The target was a DUF6314 domain-containing protein from Alteromonadaceae.

Target sequence: MNSNNSTGRDLETAATSGNGSPSCLEDFVGAWQLNRQILQSSGEAFLFKGQANFTWSDSHLLYHESGLVTAPDGRALQAERTYLWRQQASGKIDVLFDDNRYFHTFSTAEPRAEHLCGDDHYVVNYVIDHWPRWESTWQVTGPRKDYKMISLYQRA

Starting nanobody, numbered sequentially along the chain: DVQLVESGGGLVQPGGSLRLSCAASGRTLSSDDMGWFRQAPGKAREFVVAISSGGTTYDAVSLEGRFTISRDNAKNTVYLQINSLRPEDTAVYYCASEPLIDFGLILYDEAFRYWGQGTLVTVSS

The two are predicted to dock like this:
Amino acid sequence: MNSNNSTGRDLETAATSGNGSPSCLEDFVGAWQLNRQILQSSGEAFLFKGQANFTWSDSHLLYHESGLVTAPDGRALQAERTYLWRQQASGKIDVLFDDNRYFHTFSTAEPRAEHLCGDDHYVVNYVIDHWPRWESTWQVTGPRKDYKMISLYQRA
Amino acid sequence: DVQLVESGGGLVQPGGSLRLSCAASGRTLSSDDMGWFRQAPGKAREFVVAISSGGTTYDAVSLEGRFTISRDNAKNTVYLQINSLRPEDTAVYYCASEPLIDFGLILYDEAFRYWGQGTLVTVSS
């Protein structure tokens, strides 16, 4: 009879049970390693390696990412982007561009959103059930766009 | 209809400077990501510099900081300042805009929806 099985299973169950998702905006605060792929329909990929930071600014989080993009032909670009994240009273999370224009809204219960930008259609899915590791996947389609962007986040 | 119109091209001496302008109509550029590209005769169009809607600039490392983008939202205009001009900078320069450019694609002209017709810069002694 192995009594340690109960302890090991309890730890594995706790590691895989209801503590695997964020519950509020505060859970995102801090620094993240960010690795991204942008997969073109041709099979070519752009790679990004860098970091993201969520810091409080009054009632919203300032999201700032920065890093190095490497194109399929080896050209490199230092790049960065800023968004604002805020939580509604309902618990939903709004993501805004850094000039306060609306981008999209998601929730931990329904971690999917859409954004229309002219004839281009952006669909994001957040994978947040292995917290604190999480990811976002954008599928982008339009007259001139057909690609998938996968961003993987880990605590820094 | 959206129009981007470049101006300011011309003949310049090596070592000189030139300022290109890109004026827009039919769309307010304050929310767009903007870029400058150039195409030398017989070459592919190449990325020069870009600016995000939030004001972050992106420079091609190979151009050694000689190209500076700026924006005047009140005039709905984007500028390209070119310094220390060299004969290899001879090209048609194009302004481009995109309401939302994905982070890693800014180097590629396919990421930009709207384009001007270009302005020629010639650098010769």

All structures and binding effects described here were computed, and none was measured.

L100R/D102S changed two CDR3 residues: Leu100 lay against target Cys117 and Tyr122, and Asp102 hydrogen-bonded to target Tyr147. On a quick pass, the mutant seemed to hurt predicted binding. No reliable pose emerged, though an arginine near target Lys145 might have been repelled.

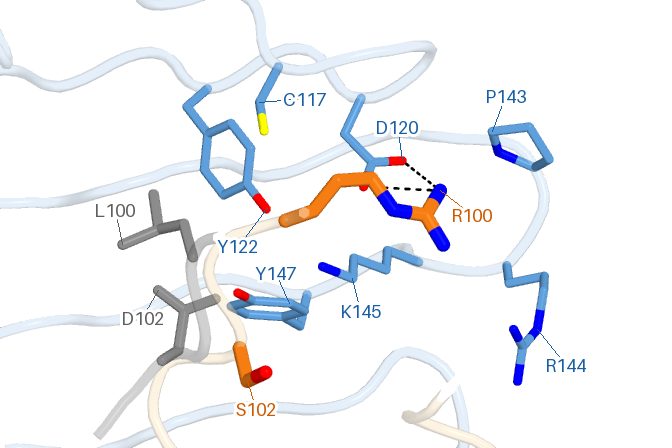
L100R/D102S near target Cys117, Tyr122, Lys145 and Tyr147, with old side chains gray, new ones orange and target residues blue. Here and below, any dashes link polar atoms that lie close in one sampled model; the discussion ignores those that don't recur across predictions.

Y58N/F103V/G104L/R113W replaced Tyr58 in CDR2, which rested on target Ala79, and three CDR3 residues. Phe103 touched target Arg81, Gly104 grazed target Ile38 and Phe46, and Arg113 sat near target Arg144. Predicted binding deteriorated versus the working design. The placement was uncertain, leaving no contacts to explain why.

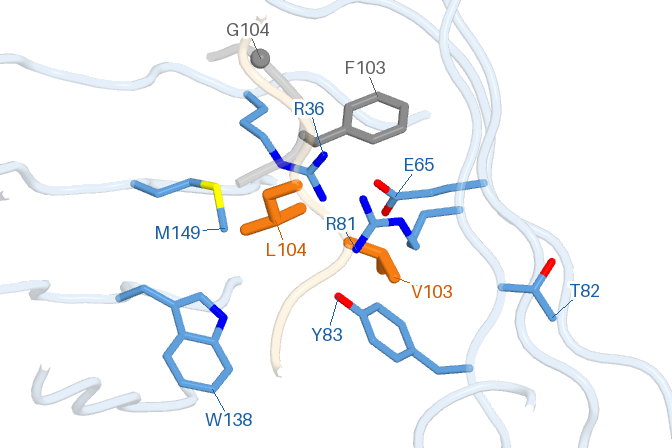
F103V/G104L laid onto the earlier pose, near target Arg81, Tyr83 and Met149.

S52M/Y58W/F103Y/L105F enlarged Tyr58, Phe103, the non-contacting Ser52, and Leu105, which nestled against target Gln40, Phe46 and Tyr147. Modelled binding dropped. No dependable pose was found, and crowding was only one possible cause.

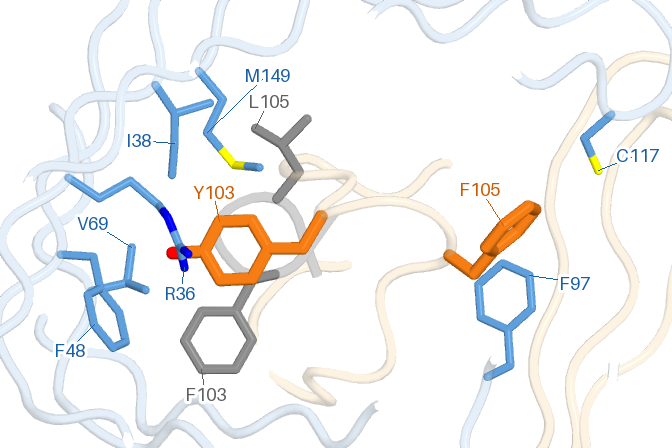
F103Y/L105F near target Ile38, Val69 and Met149.

G54R/Y58E/P99A/D102N altered Tyr58 and Asp102 along with Gly54 and Pro99, which brushed target Asp98 and Cys117, respectively. This form was predicted to grip the target less tightly. Its position was also unresolved, so no single edit could be blamed.

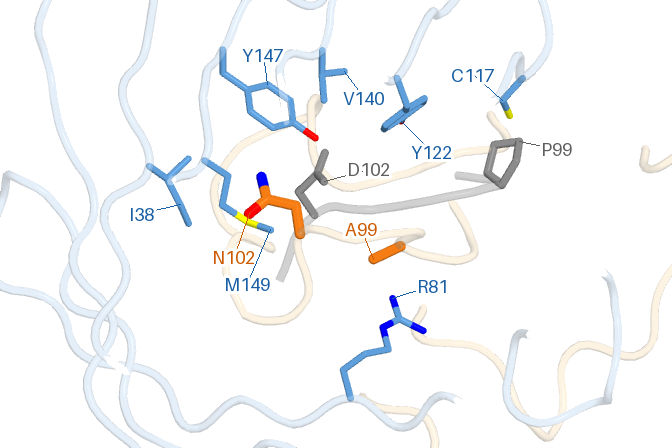
D102N/P99A near target Arg81, Cys117 and Tyr147.

I101K/I106L changed two CDR3 isoleucines that had no consistent target contact. The model returned essentially unaltered binding, and the starting nanobody remained the working design. In a shifted pose, Lys101 formed salt bridges with target Asp98 and Asp99 but approached target Arg101. Lost contacts with target Glu80, Arg81 and Arg144 may have cancelled any gain.

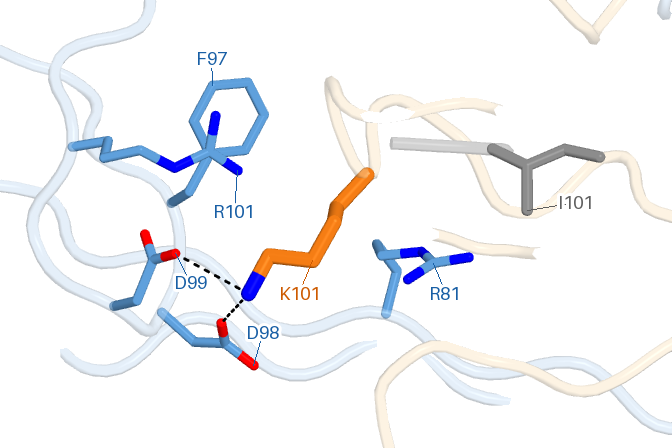
I101K near target Asp98, Asp99 and Arg101, with the old binder laid onto the new pose.

T56S/P99G/L100I/A111D edited Pro99, Leu100, Thr56, which lay on target Glu80, and Ala111, which skimmed target Arg144. It seemed to help predicted binding greatly and became the working design. Ser56 now met target Arg81, Ile100 leaned on target Lys145, and framework Val61 reached target Gln78. Glycine may have let CDR3 settle differently, and Asp111 may have suited the basic surroundings, but neither edit was isolated.

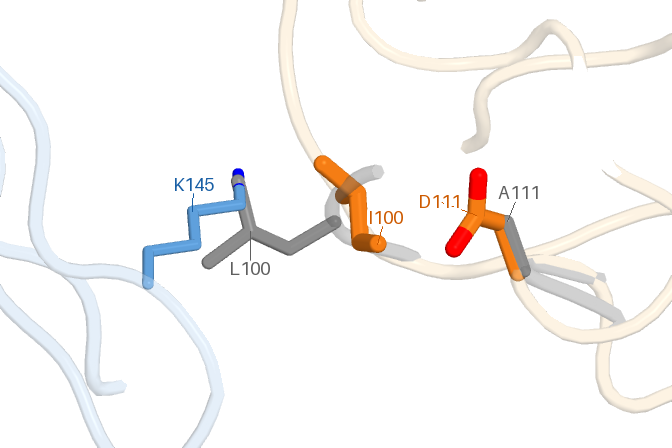
L100I/A111D near target Lys145, with the old binder laid onto the new pose.

S56R/Y58W/D102T/F103T changed Ser56, Tyr58, Asp102, now without a stable partner, and Phe103, now set among target Arg81, Tyr122, Trp138, Val140, Tyr147 and Met149. Computed binding deteriorated sharply. There was no trustworthy pose, but placing Arg56 beside target Arg81 and shrinking a well-packed ring were plausible costs.

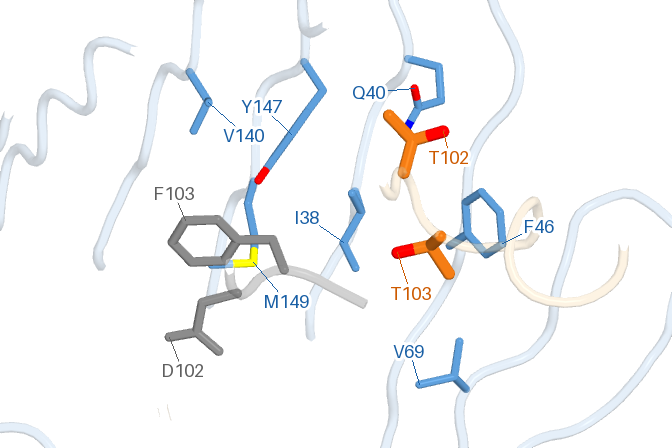
F103T/D102T laid onto the earlier pose, near target Val140, Tyr147 and Met149.

S53T/G54N/D102S/L107I edited Asp102 and Gly54, along with Ser53, which had a backbone hydrogen bond with target Arg101, and Leu107, which touched target Phe46 and Leu77. Predicted binding stayed about level, and the edits were not kept. Thr53 reached target Cys117 and Tyr122, and Ser102 bonded to target Gln40. Packing lost by binder Ile100, Phe103 and Leu105 probably offset these additions.

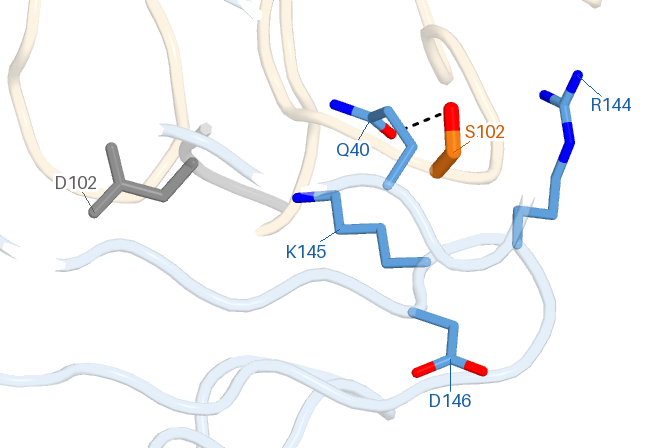
D102S near target Gln40 and Lys145, with the old binder laid onto the new pose.

Y58N/Y108K removed the rings that rested on target Ala79 and Arg75, respectively. The mutant was expected to hold the target less tightly. Asn58 only grazed the target strand and Lys108 found no lasting partner, suggesting that at least one ring had supplied useful packing.

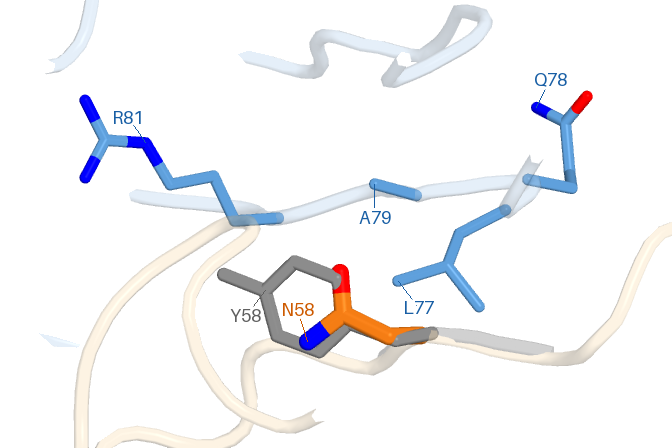
Y58N near target Leu77, Gln78 and Ala79.

S31T/I101V changed Ser31 in CDR1, which had no regular contact, and Ile101, which in this design lay on target Cys117 and Tyr122. The model indicated improved binding, and this became the working design. Neither new side chain held the target, but binder Asp33 gained a salt bridge with target Lys145 and binder Phe103 reached target Ile38. The benefit therefore looked indirect.

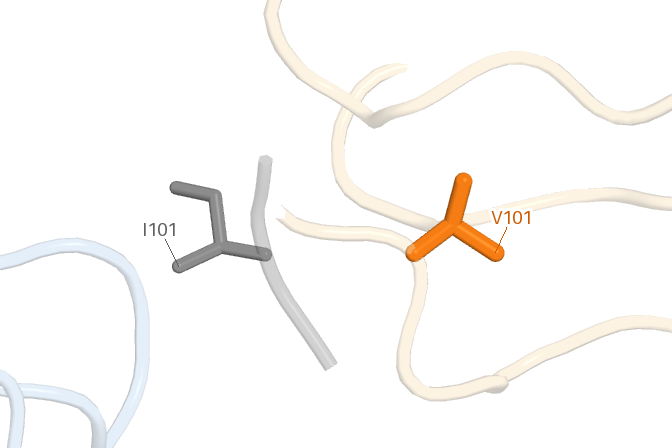
I101V with the old binder laid onto the new pose, and no target residue close enough to draw.

I100R/D102I/F103W/G104A rewrote the middle of CDR3. Ile100 had lain on target Arg144 and Lys145, and Asp102 had bonded to target Tyr122, Lys145 and Tyr147. Phe103 had sat against target Ile38, Arg81, Tyr147 and Met149, with Gly104 making only glancing contact. The edits seemed to hurt predicted binding badly. The pose moved, and the salt bridges from binder positions 33 and 102 to target Lys145 vanished. Adding positive charge while removing an acid probably suited this basic patch poorly.

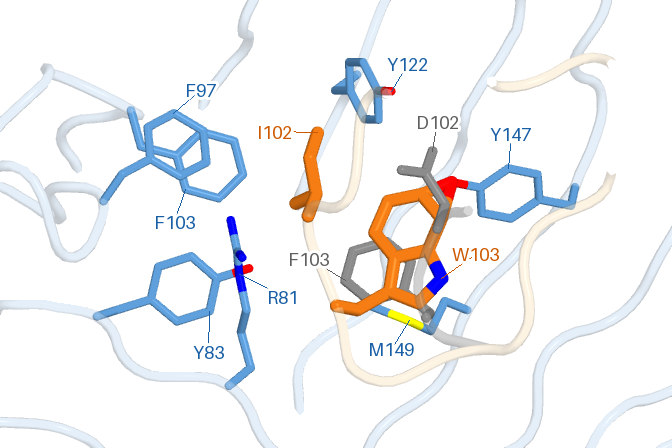
F103W/D102I near target Tyr83, Phe97, Tyr147 and Met149.

Y58F/D102E/Y108L/D111Y altered Tyr58 and Asp102, plus Tyr108, which hydrogen-bonded to target Asp73, and Asp111, which had a backbone bond with target Arg144. Modelled binding fell below that of the working design. Phe58 still packed and Tyr111 kept the backbone bond, but Leu108 lost contact and Glu102 retained only packing on target Tyr147. Keeping the charge was apparently not enough to preserve the aspartate's bonds.

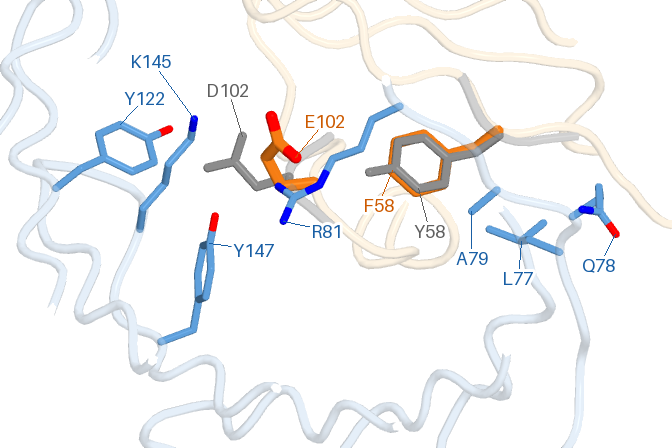
D102E/Y58F near target Ala79, Lys145 and Tyr147.

S30F/G99I/F103E/D111E replaced Phe103 and Asp111, together with Ser30 and Gly99, which lightly touched target Arg101 and Arg144, respectively. Predicted binding dropped steeply. Glu103 paired with target Arg36 and Arg81, but the ring's packing was gone, as was the salt bridge from binder Asp33. Putting a charge in partly hydrophobic surroundings may have cost more than the new pairs returned.

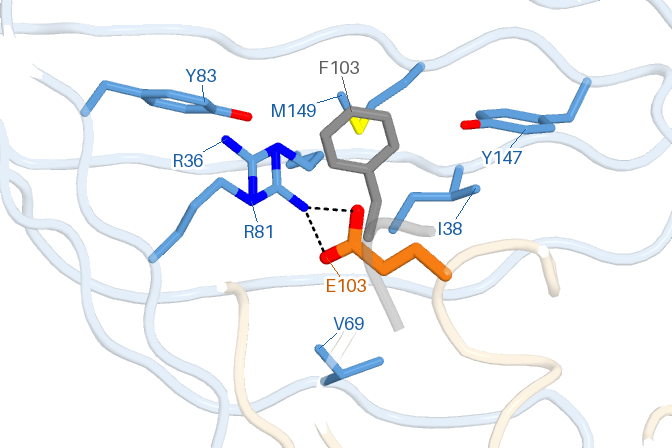
F103E near target Arg36, Ile38, Arg81 and Met149.

S53W/I100E/F103G/I106Y changed Ser53 beside target Arg101, Ile100 on target Arg144 and Lys145, the packed Phe103, and Ile106, which brushed target Arg75 and Leu77. This form was predicted to grip far more tightly and became the working design. Trp53 settled among target Phe97, Phe103, His115, Cys117 and Tyr122, also hydrogen-bonding to that tyrosine. Glu100 bonded to the backbone of target Asp146, Gly103 made a backbone bond with target Gln40, and Tyr106 covered target Leu77. The new aromatic anchor may have compensated for the lost CDR3 ring, although the four edits could not be separated.

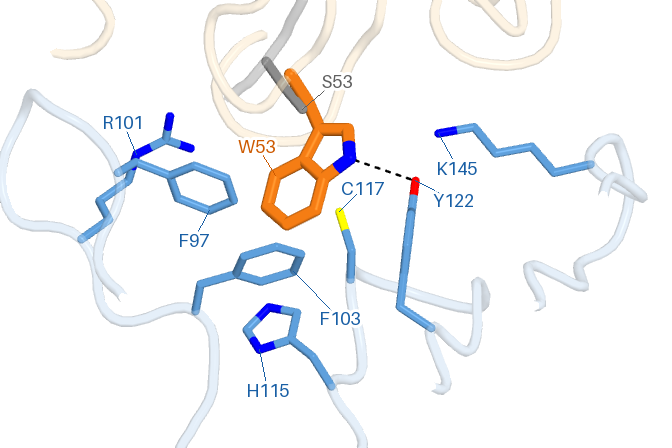
S53W near target Phe97, Phe103, His115, Cys117 and Tyr122.

S30N/W53Y/Y58W/G103R edited Trp53, Gly103, Ser30, which had a backbone bond with target Arg101, and Tyr58, which now lay on target Val69 and Ala79 and bonded to target Arg81. The model reported severely impaired binding. Tyr53 no longer packed against target Phe103 or Tyr122, and Trp58 kept only target Ala79. Arg103 approached target Lys145, while binder Glu98 lost its salt bridge to target Arg144. Poorer ring fit and added positive charge could both have contributed.

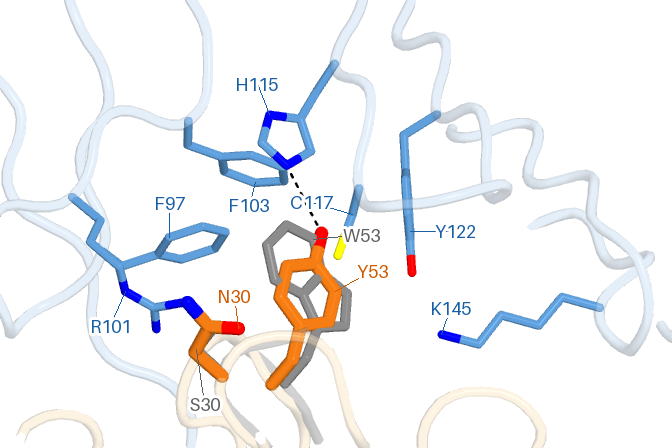
W53Y/S30N near target Phe97, Arg101, His115 and Cys117.

D102S/D111S removed two acids: Asp102 now paired with target Arg81 and touched target Tyr147, while Asp111 grazed target Arg144. This seemed to hurt predicted binding. Ser102 barely reached the target, and binder Tyr108 lost its bond to target Asp73. The missing salt bridge was a likely cause, since D102S had appeared in a neutral mutant when Asp102 had no partner.

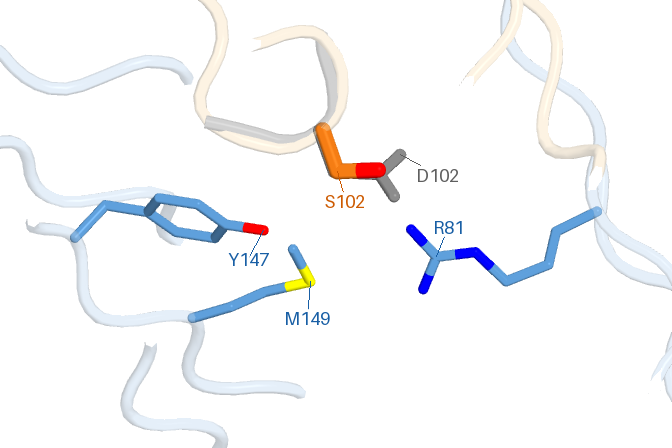
D102S near target Arg81, Tyr147 and Met149.

S56V/Y58R/D59Y/D102L replaced Ser56, Tyr58 and Asp102, all bonded to target Arg81, and Asp59, whose backbone paired with target Gln78. Computed binding deteriorated greatly against the working design. The backbone pairing survived, but target Arg81 lost those polar partners and faced the like charge of binder Arg58, which probably explained much of the decline.

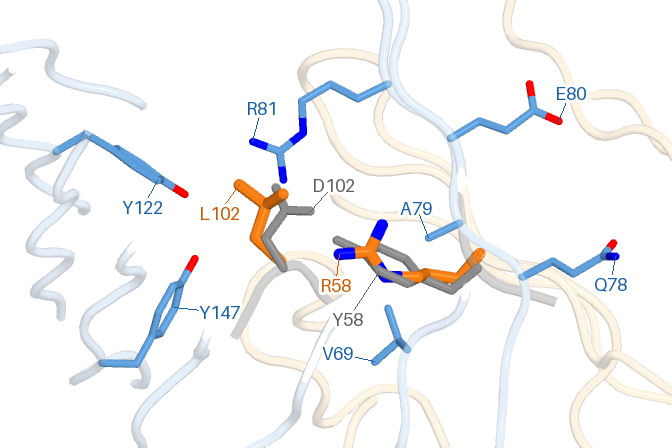
Y58R/D102L near target Val69, Ala79, Arg81 and Tyr147.

S56L/Y108W enlarged the residues that hydrogen-bonded to target Arg81 and Asp73, respectively. Predicted binding fell sharply. Both bonds disappeared, along with the one from binder Tyr58 to target Arg81, despite a new salt bridge between binder Glu100 and target Lys145. Bulk appeared to be a poor substitute for well-placed hydroxyls.

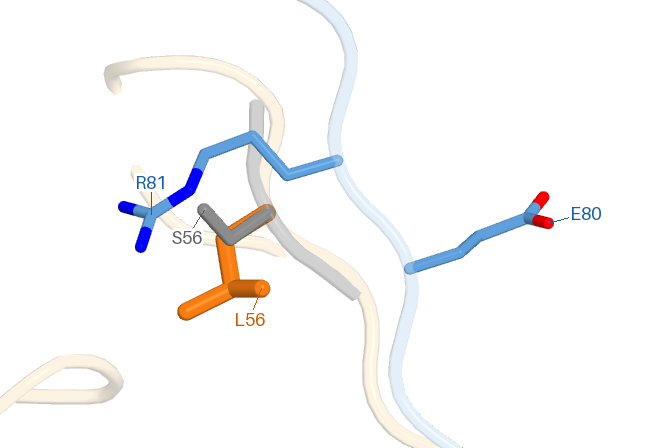
S56L near target Glu80 and Arg81.

The best design overall carried T56S/P99G/L100I/A111D, then S31T/I101V, then S53W/I100E/F103G/I106Y. It was predicted to bind far better than the start, with a confidently modelled interface.

Final sequence: DVQLVESGGGLVQPGGSLRLSCAASGRTLSTDDMGWFRQAPGKAREFVVAISWGGSTYDAVSLEGRFTISRDNAKNTVYLQINSLRPEDTAVYYCASEGEVDGGLYLYDEDFRYWGQGTLVTVSS

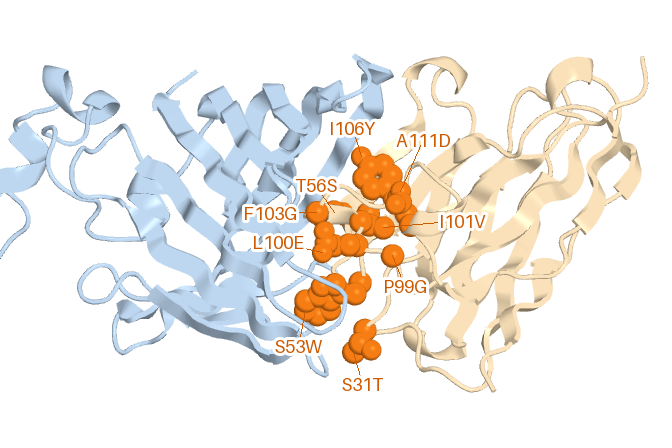
The whole final complex, with the target pale blue, the binder pale orange and side chains that differ from the start as orange spheres.

Because edits always came in groups, preferences at single positions remained inferences. The predictions favored tryptophan at binder position 53, filling the site around target Phe97, His115, Cys117 and Tyr122. They favored a small hydroxyl at 56, tyrosine at 58 and aspartate at 102 around target Arg81. Acids at binder positions 33, 98 and 100 suited target Arg144 and Lys145, and glycine served at 103 alongside Trp53.

Binder residues 57, 59 and 61 paired backbone to backbone with the target strand from Ala76 to Glu80. Hydrophobic side chains at binder positions 47, 61, 106 and 107 covered target Leu77, while binder Tyr108 reached target Asp73. The predictions disfavored mutants that brought positive charge near target Arg81 or Lys145, put bulky residues at 56, or replaced Tyr58 or Tyr108.